Interviewer: The target is a DUF1465 family protein from Hyphomicrobiales, possibly just one domain of it, and the design is a 75-residue minibinder.

Target sequence: MASPTSKETASAVTVDFGSRFAESEPFDRIYQEGMRLIEETAAYLDGDGRHESAGLPQLVAVAYATESMRLTTRLMQLASWLLLQRAEKNREMSPEEIRFERGRIDLAELGAGAAIEGAEDLPATLRDLVRRSLRLHERIMRLDGMLRDDTRTVPRPVPSPARERVDRLRDAFGTASE

Starting binder: DDDDFKYAIKLLLKLIRILLEQLEDLEDKVEKAKKKSKDDDDDDEEKDEFDKMIRAFREVVKPLRELIDGFEDIL

A model of the two together, with the target as the first chain:
């Protein structure tokens, strides 16, 4: 017979898994992968992507813009998630605030989306960046699920400069996605 | 460290600016296609479809400009 009081007490003391994960080598790897993917995406879209998209037929040009927007939106939200975990390491927000804000990122909306006519004709580099962003999204969704299951607590919002920046970032993303 | 956070925000800002340029370039291509349709014949239905597309691009561009402002305020 398991004691629910022991489980409840461990959960209320909070965030052992979340704090240990934020300092762990797997988190460092996924954080660096995310930042590197953003860097590669920006370099491509600003460099070779301009040349590769310039001659595309109209149908493929629309697909290019649509996938670029989906890719960029996905990376921005995944970066927000990663920055929340990093903020715990830097002690800019309390573990409870981080768990609450992490739960408010709608990761389910960041998947592949509807099939796009002409997407099979997109430049190979763009398709590779999209595929890698979707893999990162899947990994983050799994980690987020583990963190939510392990860290359910009553929200305790505390004002801070980092919280204000996170709130503005979230408001901007919500507006942009509508 | 706050430097890591600001670096990430600067990367996101760069990405958003590049996306905005792409959308503006695509809007220009649609405007050119609309001019070609207008020069070829007087097809009002095709012109309406181009106008809808141009309007859709502008509706995306506005929130992106707001994101730029928000990220700049974070920095």
């Amino acid at each position: 017979m398991a004691s629910p009081t022991s489980k409840e007490t461990a959960s209320a003391v909070t965030v052992d898994f979340g704090s240990r994960f934020a300092e762990s080598e797997p988190f460092d790897r996924i954080y660096q992968e995310g930042m590197r993917l953003i860097e590669e995406t920006a370099a491509y879209l600003d460099g070779d992507g301009r040349h590769e998209s310039a001659g595309l037929p109209q149908l493929v040009a629309v697909a290019y813009a649509t996938e670029s927007m989906r890719l960029t939106t996905r990376l921005m939200q995944l970066a927000s998630w990663l920055l929340l975990q990093r903020a715990e390491k830097n002690r800019e927000m309390s573990p409870e605030e981080i768990r609450f804000e992490r739960g408010r990122i709608d990761l389910a909306e960041l998947g592949a989306g509807a099939a796009i006519e002409g997407a099979e004709d997109l430049p190979a580099t763009l398709r590779d960046l999209v595929r890698r962003s979707l893999r990162l999204h899947e990994r983050i969704m799994r980690l987020d699920g583990m963190l939510r299951d392990d860290t359910r607590t009553v929200p305790r919002p505390v004002p801070s400069p980092a919280r204000e920046r996170v709130d503005r970032l979230r408001d901007a993303f919500g507006t942009a996605s509508e | 460290d706050d430097d890591d956070f600001k670096y990430a925000i600067k990367l996101l800002l760069k990405l958003i600016r590049i996306l905005l340029e792409q959308l503006e370039d695509l809007e220009d291509k649609v405007e050119k296609a609309k001019k070609k349709s207008k020069d070829d014949d007087d097809d009002d239905e095709e012109k309406d479809e181009f106008d809808k597309m141009i309007r859709a691009f502008r509706e995306v561009v506005k929130p992106l400009r707001e994101l730029i402002d928000g990220f700049e305020d974070i920095l």

What is the site like?

Designer: It is largely helical, with hydrophobic patches among charged residues, and two binder helices lie against it. All structures and outcomes here are computed, not measured in an assay.

Interviewer: Is the binder mutant p.Asp4Glu worth pursuing?

Designer: Yes, it is predicted to bind better. Asp4, in helix 1, only grazes target Tyr31 and Arg86. Glutamate rests against both and forms a salt bridge with Arg86, probably thanks to its longer reach. This becomes the working design.

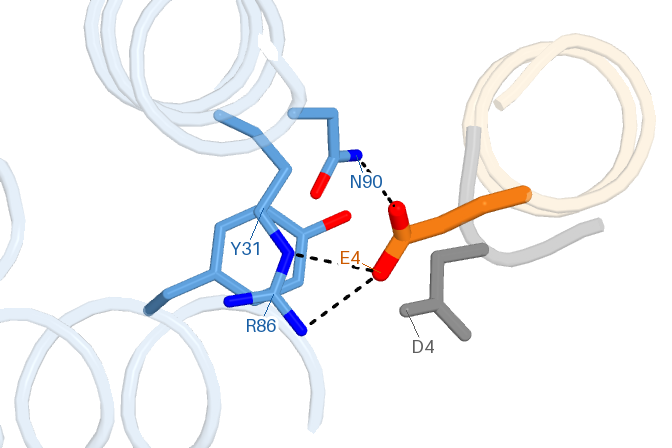
The p.Asp4Glu change near target Tyr31 and Arg86, with the old side chain gray, the new one orange and target residues blue. Only one of the repeated predictions is pictured each time, with dashes for its possible hydrogen bonds; the text goes by what most predictions agree on, which may be fewer bonds.

Interviewer: Imagine adding only p.Gly70Ile. How does affinity compare?

Designer: Predicted affinity is lower. Glycine in helix 2 skims target Ala172, whereas isoleucine packs against Ala172 and Arg168. However, binder Ile74 loses target Leu169, which may outweigh the gain. Gly70 stays.

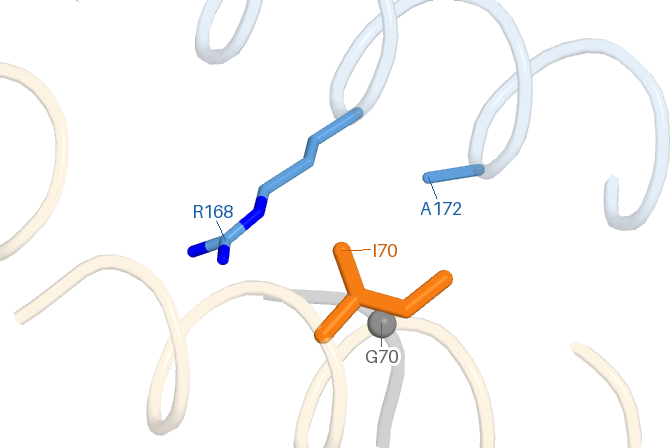
The p.Gly70Ile change beside target Arg168 and Ala172.

Interviewer: If I introduce p.Leu11Lys, does binding go down?

Designer: Yes, predicted binding drops sharply. Leu11, in helix 1, lies against target Ile38 and Glu39, and with lysine the binder has no reliable placement. Despite the nearby acid, this spot probably suits a nonpolar side chain.

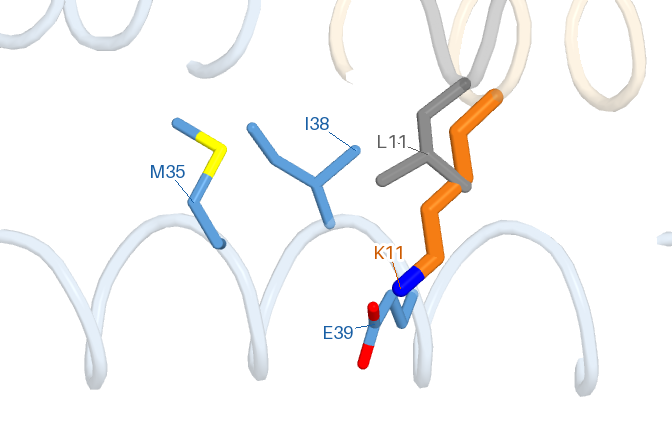
The p.Leu11Lys mutant laid onto the earlier pose, near target Met35, Ile38 and Glu39.

Interviewer: After p.Leu19Ala, how well does it bind?

Designer: Less well, by prediction. Leu19 reaches from helix 1 to target Ser68, Met69 and Thr72, while alanine just brushes Thr72. The binder shifts, and its Asp2 and Phe5 lose target Arg165. Leucine's bulk seems to help seat the helix, so it stays.

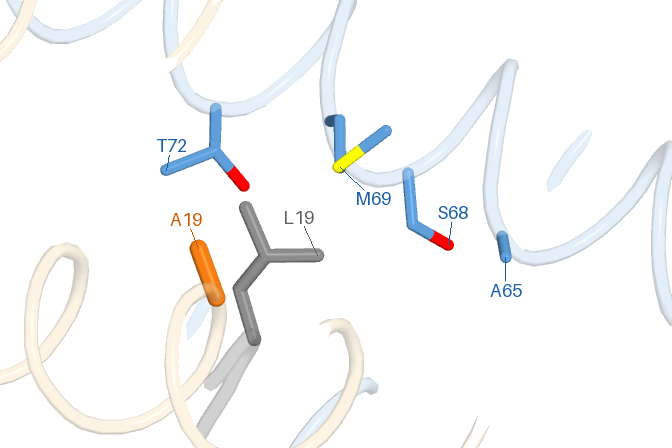
The p.Leu19Ala change facing target Ser68, Met69 and Thr72.

Interviewer: Is p.Leu11Lys/p.Gly70Ile/p.Phe71Tyr worth pursuing?

Designer: No, it is predicted to bind far worse, and its position is uncertain. Phe71, in helix 2, normally nestles among target Met76, Leu169, Ala172 and Phe173, where a hydroxyl might be unwelcome. But Lys11 alone is similarly damaging, so tyrosine's effect is unknown.

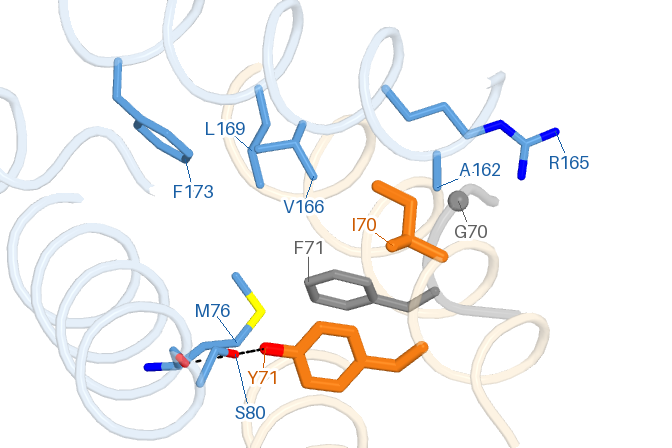
The p.Phe71Tyr and p.Gly70Ile changes near target Met76, Leu169 and Phe173.

Interviewer: How would affinity compare with p.Phe5Glu/p.Ile18Met/p.Phe71Trp?

Designer: Expected affinity is much lower, again without a dependable pose. In helix 1, Phe5 packs against target Leu83 and Arg165, and Ile18 against target Ala42, Leu45 and Asp46. Replacing a ring with a charge could hurt, as could crowding at binder position 18 or 71, but these effects can't be separated.

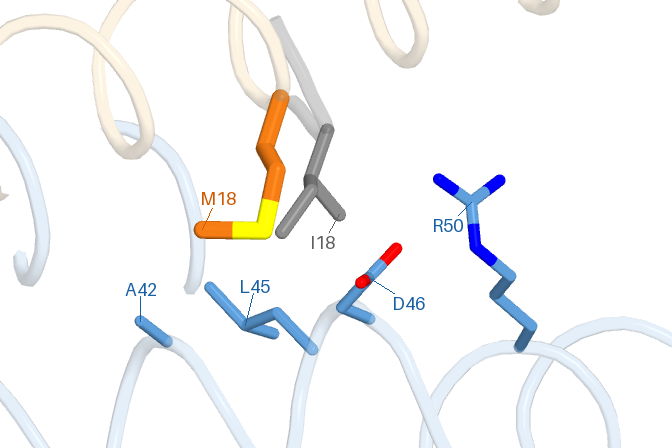
The p.Ile18Met change beside target Ala42, Leu45 and Asp46.

Interviewer: Does binding drop with p.Ile18Ala/p.Pro63Ala/p.Gly70Ile?

Designer: No, predicted binding goes up. Ala18 keeps target Leu45 and Asp46 but releases Ala42. Ala63 lightly touches target Ala176, where proline had no steady contact, and may regularize helix 2. Ile70 leans on target Ala172, and binder Phe5 gains target Leu169. Since Ile70 alone was unfavorable, context seems to matter, and no single change earns the credit. All three enter the working design.

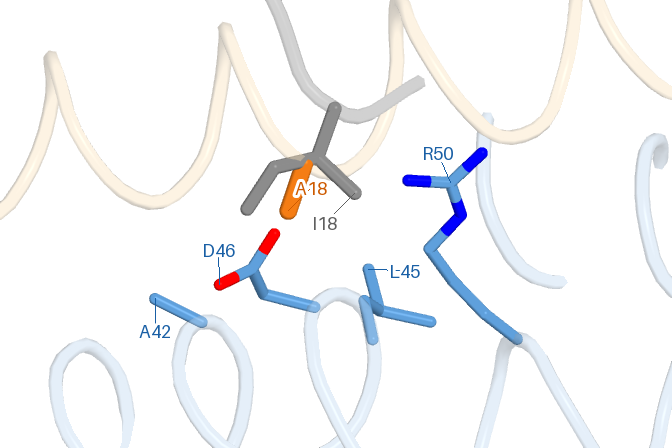
The p.Ile18Ala change facing target Ala42, Leu45 and Asp46.

Interviewer: How well does it bind after p.Phe5Leu/p.Lys14Arg?

Designer: Far less well than the working design, the predictions say. Leu5 retains target Leu83 but loses Arg165 and Leu169. In the same helix, Arg14 settles against target Ala42 and Ala43, where lysine only skimmed Ala42. This mutant alone can't tell us which change is responsible.

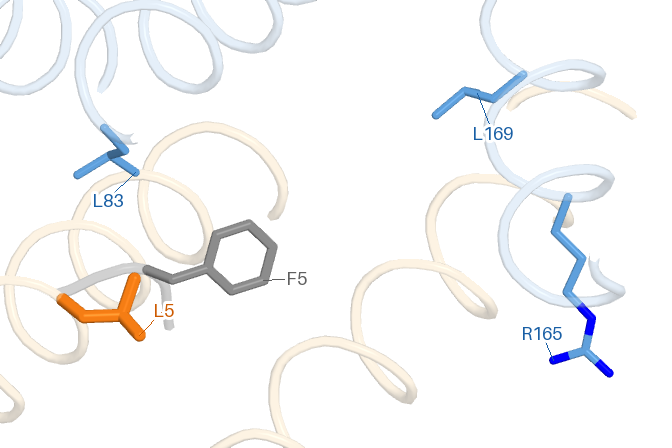
The p.Phe5Leu change among target Leu83, Arg165 and Leu169.

Interviewer: Is p.Phe5Leu worth pursuing by itself?

Designer: No, its predicted binding is also far worse, so this change suffices for a large loss. Again leucine reaches only target Leu83, and binder Asp2 loses its salt bridge to target Arg165. The broad ring apparently links target helices that leucine cannot span. Phe5 stays.

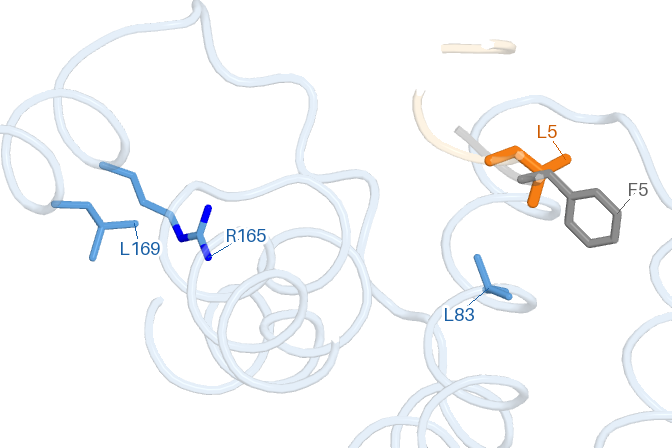
The lone p.Phe5Leu change near target Leu83, Arg165 and Leu169.

Interviewer: Imagine p.Gln22Val/p.Phe50Asp. How does affinity compare?

Designer: Modelled affinity is higher. Gln22, in helix 1, hydrogen-bonds to target Ser53 and the backbone of Leu45 and Gly49. Valine trades those bonds for packing against target Leu45, Tyr64 and Ala65. In helix 2, Asp50 largely gives up phenylalanine's contact with target Gln58. Valine's nonpolar fit is a plausible reason, though it isn't tested alone. Both changes carry forward.

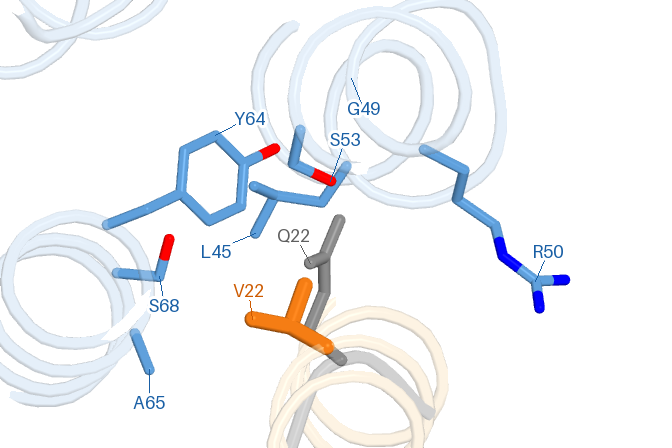
The p.Gln22Val change near target Leu45, Tyr64 and Ala65.

Interviewer: If I introduce p.Lys29Met/p.Met53Leu/p.Glu66Lys, does binding fall?

Designer: No, predicted binding holds steady. Met29, in helix 1, keeps target Ala61 and exchanges lysine's hydrogen bonds to the target backbone at Ala54 and Leu56 for contact with Gln58. In helix 2, Leu53 still meets target Val62, and Lys66 still grazes target Thr175. The working design is unchanged.

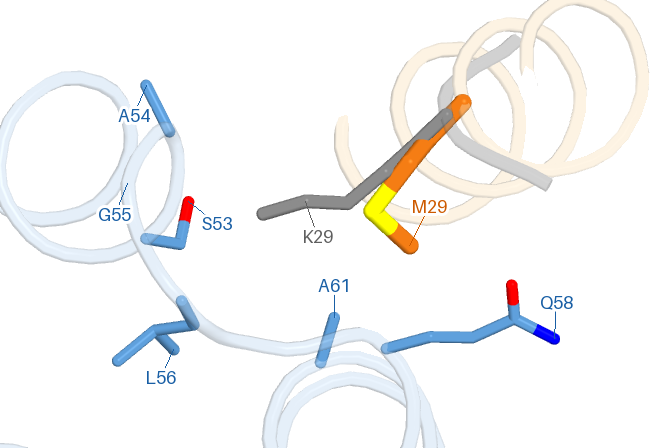
The p.Lys29Met change beside target Ala54, Leu56, Gln58 and Ala61.

Interviewer: After p.Glu4Phe/p.Leu12Ile/p.Ala18Val, how well does it bind?

Designer: Less well, according to the predictions. Phe4 adds target Leu83 and a backbone hydrogen bond to Tyr31, but forfeits the Arg86 salt bridge. Ile12, also in helix 1, keeps target Met76 and Ala79 while losing Ile38, and Val18 loses target Ala42. Any of these losses could contribute, and none of the changes is kept.

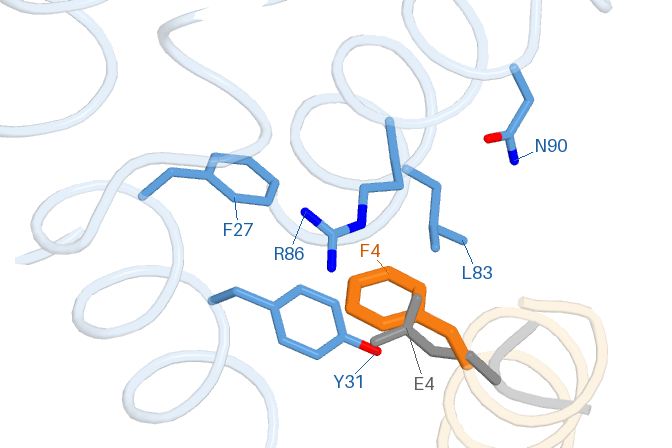
The p.Glu4Phe change near target Tyr31, Leu83 and Arg86.

Interviewer: Is p.Leu11Gly/p.Ala63Ser/p.Leu67Arg worth pursuing?

Designer: No, it is expected to bind worse. Gly11 abandons target Met35 and Glu39, and Ser63 has no steady contact. Leu67, in helix 2, sits against target Met76 and Ala172, whereas arginine merely brushes Gln77. Lost hydrophobic packing probably matters, though I can't apportion it.

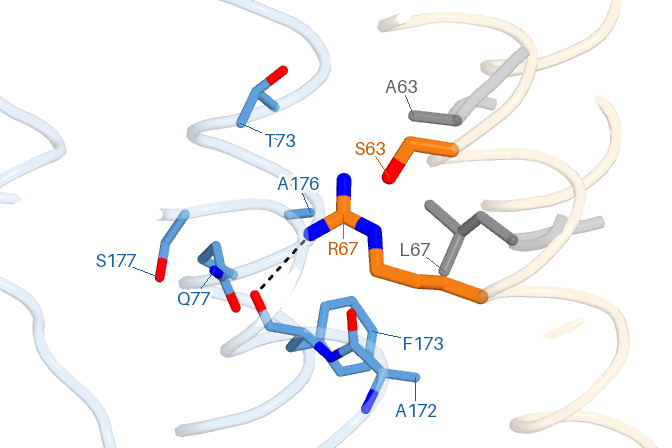
The p.Leu67Arg and p.Ala63Ser changes near target Gln77, Ala172 and Ala176, with the old binder laid onto the new pose.

Interviewer: How would affinity compare with only p.Glu66Lys?

Designer: Predicted affinity is roughly unchanged. Either side chain only skims target Thr175, which may be why reversing the charge matters little. Binder Phe5 loses target Leu169 here too, so that contact alone may not explain the ring's value. Glu66 stays.

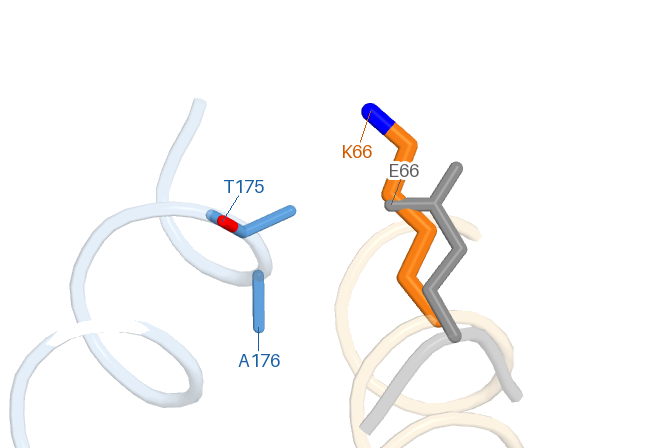
The p.Glu66Lys change beside target Thr175 and Ala176.

Interviewer: Does binding go down with p.Glu21Gly/p.Met53Leu?

Designer: No, computed binding stays about level. Gly21 removes a salt bridge from helix 1 to target Arg50, and Leu53 preserves the contact with target Val62. That bridge seems dispensable in this pairing, but neither change is adopted.

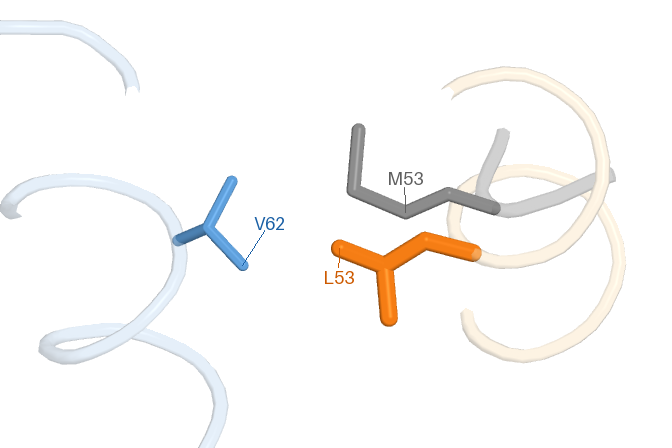
The p.Met53Leu change against target Val62.

Interviewer: Which design comes out best overall?

Designer: The one carrying p.Asp4Glu/p.Ile18Ala/p.Gln22Val/p.Phe50Asp/p.Pro63Ala/p.Gly70Ile. It is predicted to bind far better than the start, with a confidently modelled interface.

Final binder: DDDEFKYAIKLLLKLIRALLEVLEDLEDKVEKAKKKSKDDDDDDEEKDEDDKMIRAFREVVKALRELIDIFEDIL

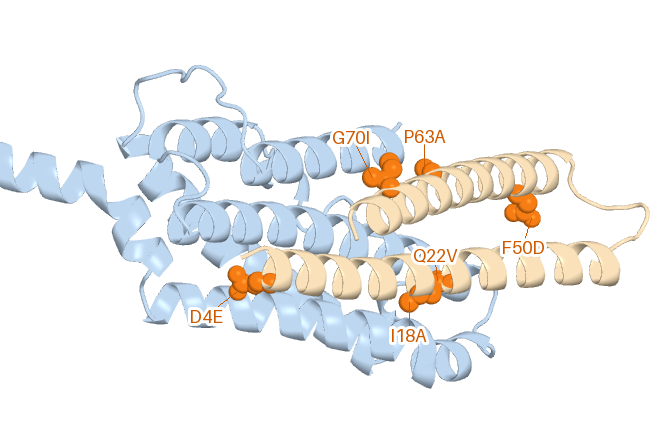
The whole final complex, with the target pale blue, the binder pale orange and side chains that differ from the start as orange spheres.

Interviewer: What does this target want from a binder?

Designer: The predictions favor a hydrophobic face on helix 1, with a ring at position 5 against target Leu83 and Arg165, leucine at 11 by target Met35, and leucine at 19 over target Met69 and Thr72. Glutamate at 4 suits target Arg86. Binder Leu12, Leu15, Leu67 and Phe71 extend the nonpolar contact, though none is tested alone. Binder Ala18, Val22, Asp50, Ala63 and Ile70 are favored only as parts of combinations, while position 66 accepts either charge. The predictions argue against lysine at 11, shrinking the side chain at 5 or 19, and assuming that extra contacts always help.